# Side-chain replacements in a minibinder against the RimM PRC barrel

A lone tryptophan, one residue from the end of the chain, marked the site used on the PRC barrel domain of ribosome maturation factor RimM from Thermosipho melanesiensis. The site also took in a hydrophobic patch of strand residues and several polar loops. Nothing was measured in the lab: the structures were predicted, and every effect was judged by computation.

Target sequence: SDEYYFYEVIGMKVYDEKGIFLGNIDEVIQTGSNDVFVINKDTKDEILIPVIKEYVLQIDKKSNKIVVKLPEWL

Starting binder sequence: NIIKFMLSEEGLVAIFRVRKDGIILRAVIDVSGVFKGSDEAYKEAVKQIKEFVEEAKKILSEEEIEELERKANKIIERLKEIKEAQ

Modelled complex:
Amino acid sequence: SDEYYFYEVIGMKVYDEKGIFLGNIDEVIQTGSNDVFVINKDTKDEILIPVIKEYVLQIDKKSNKIVVKLPEWL
Amino acid sequence: NIIKFMLSEEGLVAIFRVRKDGIILRAVIDVSGVFKGSDEAYKEAVKQIKEFVEEAKKILSEEEIEELERKANKIIERLKEIKEAQ
Repeated sequence: SDEYYFYEVIGMKVYDEKGIFLGNIDEVIQTGSNDVFVINKDTKDEILIPVIKEYVLQIDKKSNKIVVKLPEWL
Repeated sequence: NIIKFMLSEEGLVAIFRVRKDGIILRAVIDVSGVFKGSDEAYKEAVKQIKEFVEEAKKILSEEEIEELERKANKIIERLKEIKEAQ
């Protein structure tokens, strides 16, 4: 429901559900069906988040902030 | 050395990431067609997974390659089960 242009989210601050700062959006990877946010690109703290309702809980353009649920990795 | 695979419960992407000695390799694979039962989408996803595995092997030890292949095979088998359940 929250529309965005990928340019608009670059640099936005990302937090988890508990309000812990995770980093900034450095890149958006586009696929055929959805996008993936890349947080802290090319660092040891890099996080990849599929842009779907399960993981991206809020995009607040006015406060420059995104709230995510971290995926469980295998 | 971090070998991480993720398959979302909503079934849109599989993400593969390997980090070794400051090198990061990743693949983001659209698997939405697999969740619709498409054989063609399944074959394409498996091809992309295998291509990623071959690239990652170039920077990994034998023990890490065993782990990589085991995890990749688990995802491939899971995708096959998902496709066949449709």

The 86-residue binder met the target with three strands, a loop and its third helix. Binder Met6, Val13 and Ile15 covered a surface made up of target Val36, Leu48, Pro50, Pro71 and Trp73. Each variant was compared with the parent sequence, meaning the best design at that point.

## Phenylalanine 5 to alanine

This replacement in the binder's first strand gave a large predicted gain in affinity. Phe5 had touched the target only through a backbone hydrogen bond with Leu74, which Ala5 kept. Elsewhere, binder Gly11 gained a backbone hydrogen bond to target Asn34, binder Leu12 shifted from target Asn34 to Ser33, and binder Arg17 reached target Leu48. Removing the bulky ring may have let the sheet settle more closely. Ala5 was carried forward.

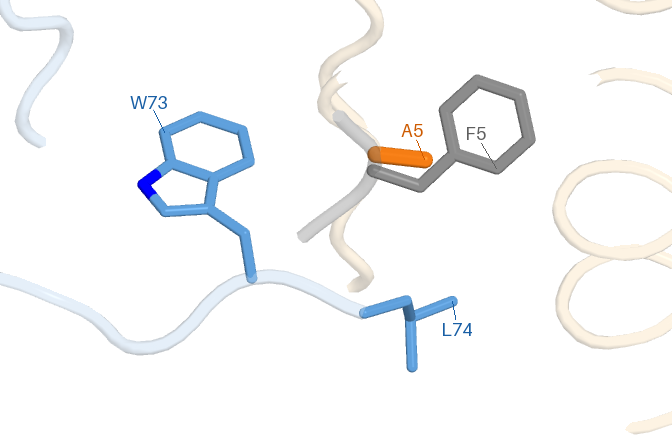
Phenylalanine 5 to alanine, with the old side chain in gray, the new one in orange, and target Trp73 and Leu74 in blue. Only one of the repeated predictions is pictured each time, with dashes for its possible hydrogen bonds; the text goes by what most predictions agree on, which may be fewer bonds.

## Alanine 5 to isoleucine and lysine 71 to glutamate

Together, these replacements were expected to reduce affinity sharply. Ile5 added side-chain contact with target Leu74. In the binder's third helix, however, Lys71 had rested against Leu74 and hydrogen-bonded to its backbone, whereas Glu71 only grazed it. Binder Ile75 also lost Leu74, and binder Arg17 lost target Thr43 and Leu48. Either replacement could have unsettled the fit, and neither was kept.

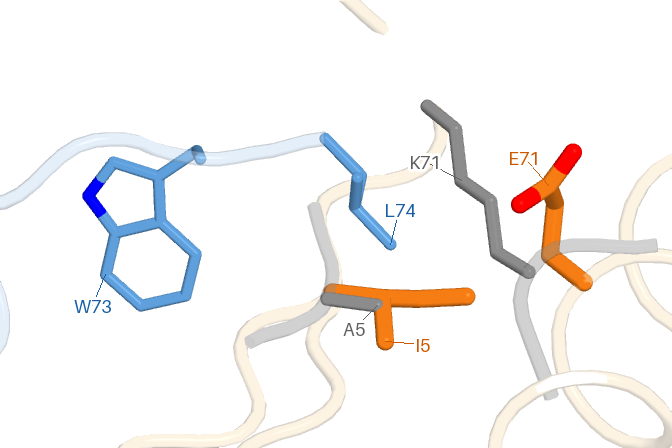
Alanine 5 to isoleucine and lysine 71 to glutamate, beside target Trp73 and Leu74.

## Methionine 6 to glutamine

A large predicted loss followed this first-strand replacement. Met6 had lain against target Pro50, Pro71 and Trp73, while Gln6 reached only the last two. The side chains are similar in length, but a polar amide probably suited this cluster of rings less well than methionine's flexible, nonpolar tip. Met6 stayed.

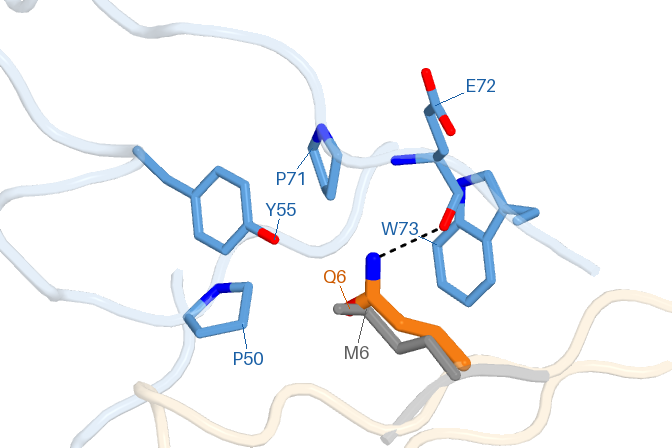
Methionine 6 to glutamine, among target Pro50, Tyr55, Pro71, Glu72 and Trp73.

## Lysine 4 to arginine

This variant was expected to reduce affinity. Both side chains leaned on target Trp73 from the first strand, with the same charge. The visible difference lay at binder Arg17, which lost its hydrogen bond to the target Thr43 backbone and its close packing with target Glu46. The cost may therefore have been indirect, and Lys4 was retained.

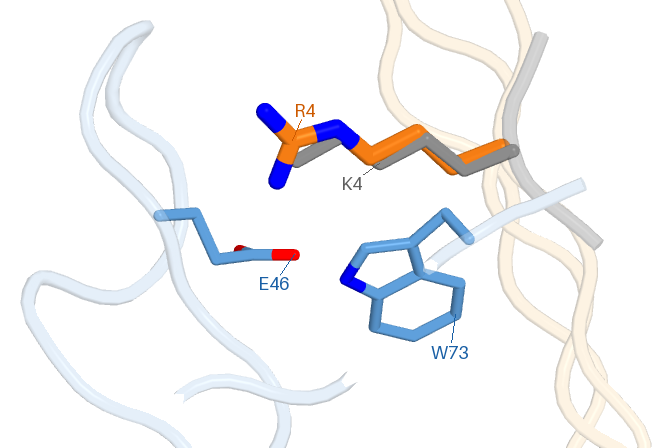
Lysine 4 to arginine, shown with target Glu46 and Trp73.

## Valine 13 to phenylalanine and arginine 17 to valine

These second-strand replacements brought a large predicted loss. Phe13 extended valine's contact with target Pro50 to Asn34 and Val36, while binder Leu12 lost target Ser33. Val17 kept target Leu48 but gave up arginine's salt bridge with Glu46 and hydrogen bond to Thr43. The larger ring may have crowded the interface despite touching more residues, although its effect could not be separated from that of Val17. The parent sequence was unchanged.

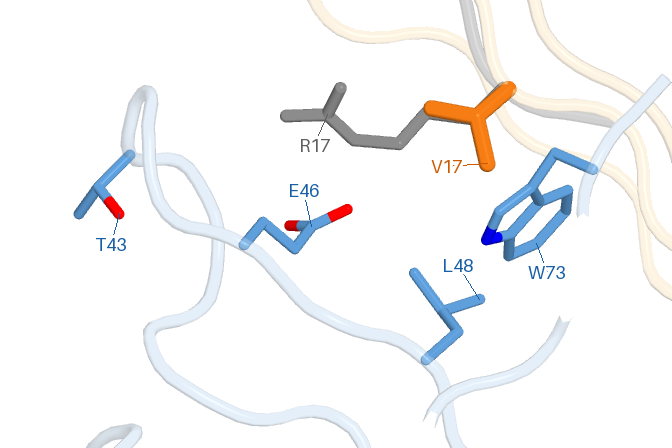
Arginine 17 to valine, near target Thr43, Glu46, Leu48 and Trp73.

## Arginine 26 to aspartate

Affinity was expected to fall steeply with this third-strand replacement. Arg26 had formed salt bridges with target Asp42 and Glu46 and lain against Leu48; Asp26 made no consistent contact. Binder Ile15, Arg17 and Arg19 also lost their respective contacts with target Pro50, Thr43 and Lys44. A short, negative side chain apparently had neither the reach nor the charge for this acidic patch, and Arg26 remained.

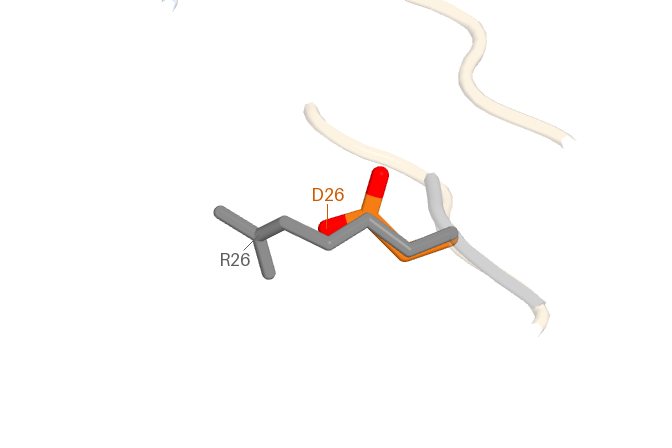
Arginine 26 to aspartate, with the old binder overlaid on the new pose and no target residue near enough to draw.

## Arginine 19 to glutamine

This second-strand replacement was expected to enhance affinity. Arg19 and Gln19 both touched target Lys44, so the contacts alone did not explain the difference. Plausibly, a neutral polar side chain preserved the contact without placing another positive charge beside the lysine. Gln19 joined Ala5 in the parent sequence.

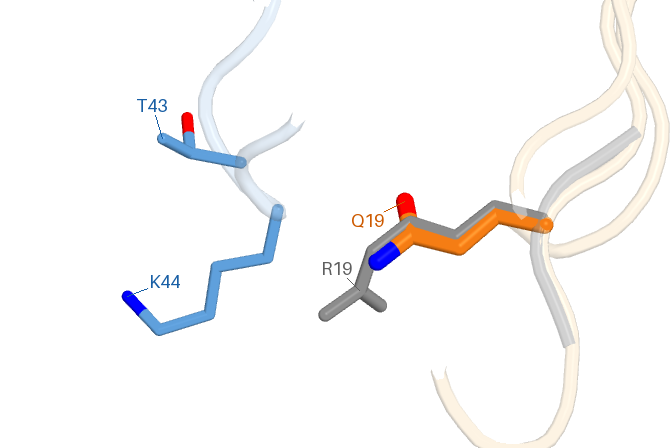
Arginine 19 to glutamine, next to target Thr43 and Lys44.

## Glycine 11 to alanine and arginine 17 to proline

The pair produced a predicted gain. In the loop between the binder's first two strands, Ala11 kept glycine's backbone hydrogen bond to target Asn34 and added packing against Asn34 and Ile52. Pro17 gave up arginine's polar links to target Thr43 and Glu46, but retained Leu48 and reached Trp73. Binder Ile24, Arg26 and Asp30 picked up contacts with target Thr43, Leu48 and Thr31, respectively.

Proline often disrupts strands, yet here compact nonpolar contacts may have outweighed the lost salt bridge. Neither replacement could be credited alone, and both were carried forward.

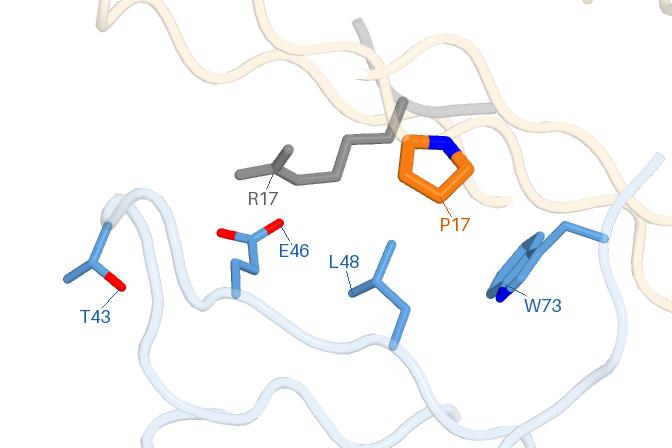
Arginine 17 to proline, with target Thr43, Glu46, Leu48 and Trp73.

## Lysine 71 to arginine

The result of this helix replacement was a predicted loss. Arg71 still hydrogen-bonded to the backbone of target Leu74 but no longer nestled against that residue, which now touched binder Ala5 more closely. Lysine's slimmer tip may have fitted the target's chain end better than a broad guanidinium group. Lys71 was kept.

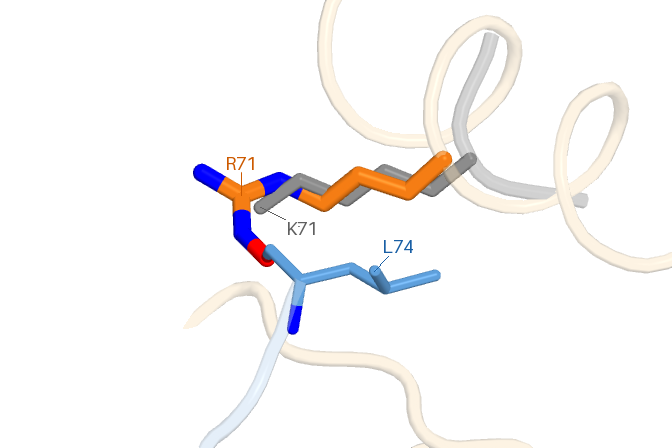
Lysine 71 to arginine, beside target Leu74.

## Alanine 5 to valine

This variant was expected to reduce affinity greatly and was set aside. Val5 preserved the backbone hydrogen bond with target Leu74 and added side-chain contact, but binder Ile75 lost Leu74 and binder Met6 lost target Tyr55. Ile75 had lost the same contact in the isoleucine variant. Taken with the phenylalanine result, this suggested that bulk at position 5 hindered the seating of the target's tail.

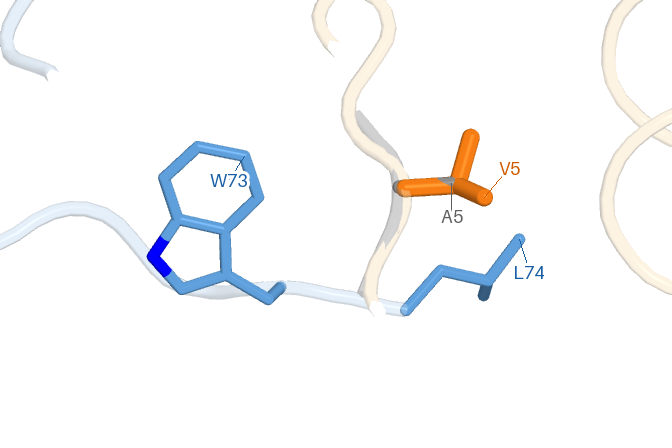
Alanine 5 to valine, alongside target Trp73 and Leu74.

## Glutamate 10 to asparagine and lysine 71 to glutamate

A large predicted loss accompanied these replacements. In the binder loop, Asn10 exchanged a like-charge approach to target Glu54 for a hydrogen bond, seemingly a good trade. Glu71, however, lost lysine's hold on target Leu74, and the backbone bond between binder Ala5 and Leu74 disappeared. Binder Ala11 also shifted its packing from target Asn34 to Pro50.

Glutamate cannot donate lysine's hydrogen bond, which made it the likelier cause, although it was never tested alone. Neither replacement was adopted.

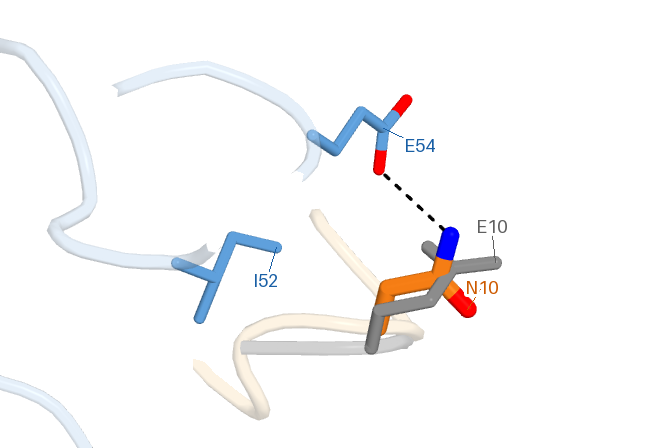
Glutamate 10 to asparagine, near target Ile52 and Glu54.

## Glutamine 19 to isoleucine and isoleucine 75 to leucine

This combination was expected to reduce affinity severely. In the parent sequence, Gln19 on the second strand touched target Lys44, and Ile75 on the third helix touched target Leu74. The variant could not be placed reliably on the target, so no new contacts could explain the result or divide the blame. Both parent residues stayed.

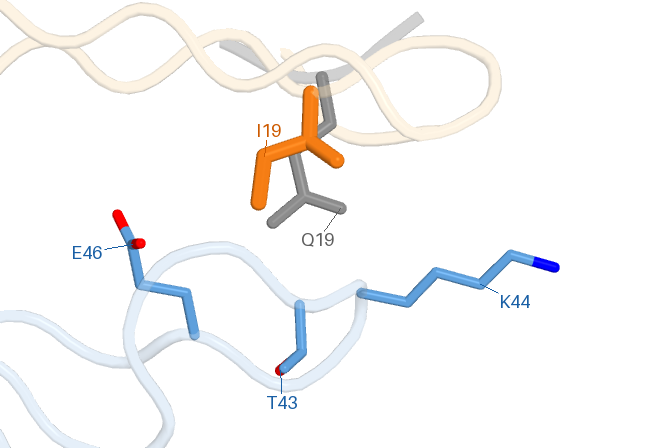
Glutamine 19 to isoleucine, with target Thr43, Lys44 and Glu46.

## Aspartate 30 to leucine

Replacing this third-strand residue led to a large predicted loss. Asp30 had sat against target Thr31 and Gly32, hydrogen-bonding to the Gly32 backbone and to Ser33. Leu30 touched only Thr31, and binder Val28 lost target Val36. This small target loop appeared to need a hydrogen-bond acceptor, which leucine's side chain lacks. Asp30 was retained.

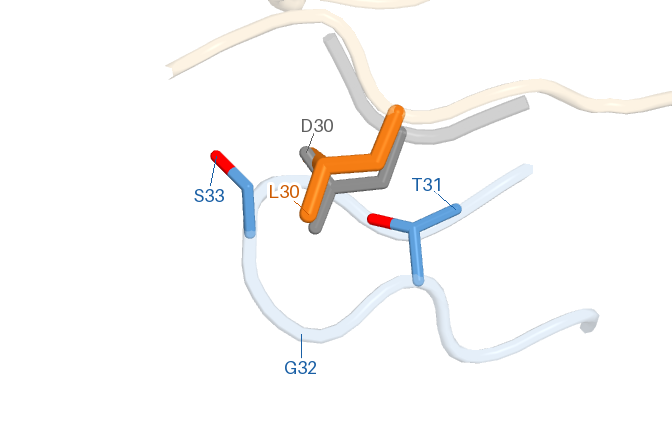
Aspartate 30 to leucine, by target Thr31, Gly32 and Ser33.

## Arginine 26 to glutamate

This charge reversal was expected to reduce affinity. Glu26 still reached target Leu48, but it lost arginine's contact with Lys41 and its salt bridges with Asp42 and Glu46, and placed a negative charge near Glu46. The surviving Leu48 contact might explain why the penalty was milder than aspartate's had been against an earlier parent sequence. Arg26 was kept.

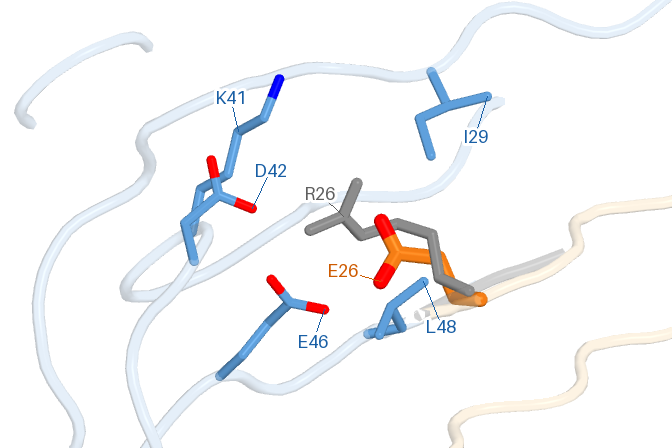
Arginine 26 to glutamate, among target Ile29, Lys41, Asp42, Glu46 and Leu48.

## Arginine 26 to glycine

Removing the side chain altogether gave a large predicted loss. Gly26 held none of arginine's contacts with target Lys41, Asp42, Glu46 or Leu48, and may also have loosened the strand. Since glycine is uncharged, repulsion could not account for every loss at this position; reach seemed to matter too. The parent sequence stood.

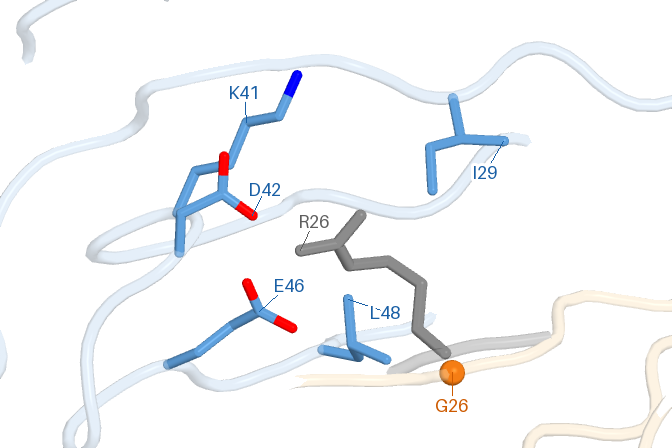
Arginine 26 to glycine, shown with target Ile29, Lys41, Asp42, Glu46 and Leu48.

## Alanine 11 to leucine

This loop replacement was expected to reduce affinity markedly. Leu11 kept the backbone hydrogen bond to target Asn34 and the contact with Ile52, but its side chain lay against Pro50 instead of Asn34. Binder Met6 lost target Tyr55, and binder Asp30 lost its hydrogen bond to target Gly32. A space that accommodated a methyl group probably could not take leucine without shifting the binder. Ala11 remained.

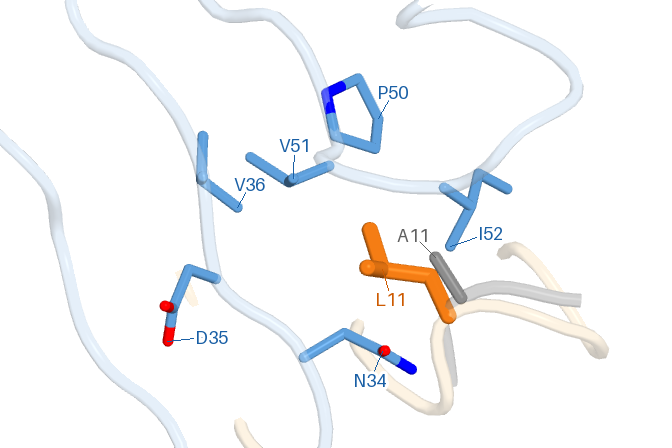
Alanine 11 to leucine, near target Asn34, Val36, Pro50 and Ile52.

## The resulting design

Best sequence overall: NIIKAMLSEEALVAIFPVQKDGIILRAVIDVSGVFKGSDEAYKEAVKQIKEFVEEAKKILSEEEIEELERKANKIIERLKEIKEAQ

This design carried phenylalanine 5 to alanine, glycine 11 to alanine, arginine 17 to proline and arginine 19 to glutamine. Its interface was modelled with confidence, and it represented a large predicted gain in affinity over the start.

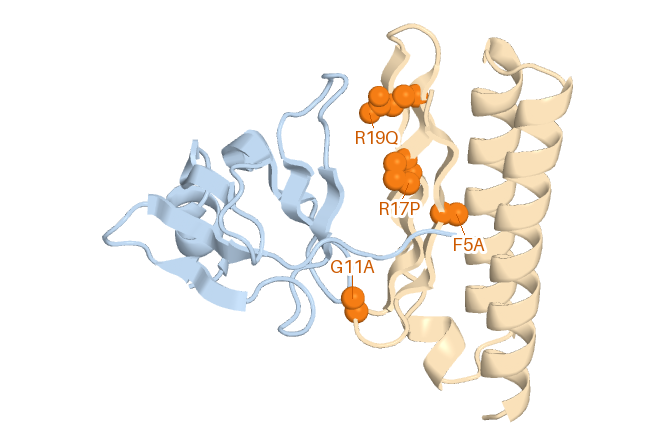
The whole final complex, with the target in pale blue, the binder in pale orange, and side chains that differ from the start as orange spheres.

## What the target asked of a binder

The predictions favored a nonpolar center, with binder Met6, Val13, Ile15 and Pro17 covering the target surface around Leu48, Pro50 and Trp73. Of these, only Met6 was tested alone, and polar glutamine served poorly there. Alanine was preferred at binder positions 5 and 11, where larger side chains were predicted to lose affinity even when they made new contacts.

Around that center, the predictions favored a long, positive Arg26 facing target Asp42 and Glu46, a hydrogen-bond-accepting Asp30 at target Gly32 and Ser33, and a neutral Gln19 beside target Lys44. The target's terminal Leu74 was best held by the binder's Ala5 backbone, Lys71 and Ile75 together.

The choices they disfavored in the binder were bulk at positions 5 and 11, a short or acidic residue at 26, hydrophobic leucine at 30, and arginine in place of lysine at 4 or 71. Glutamate at 71 was also suspect, though it appeared only in paired replacements.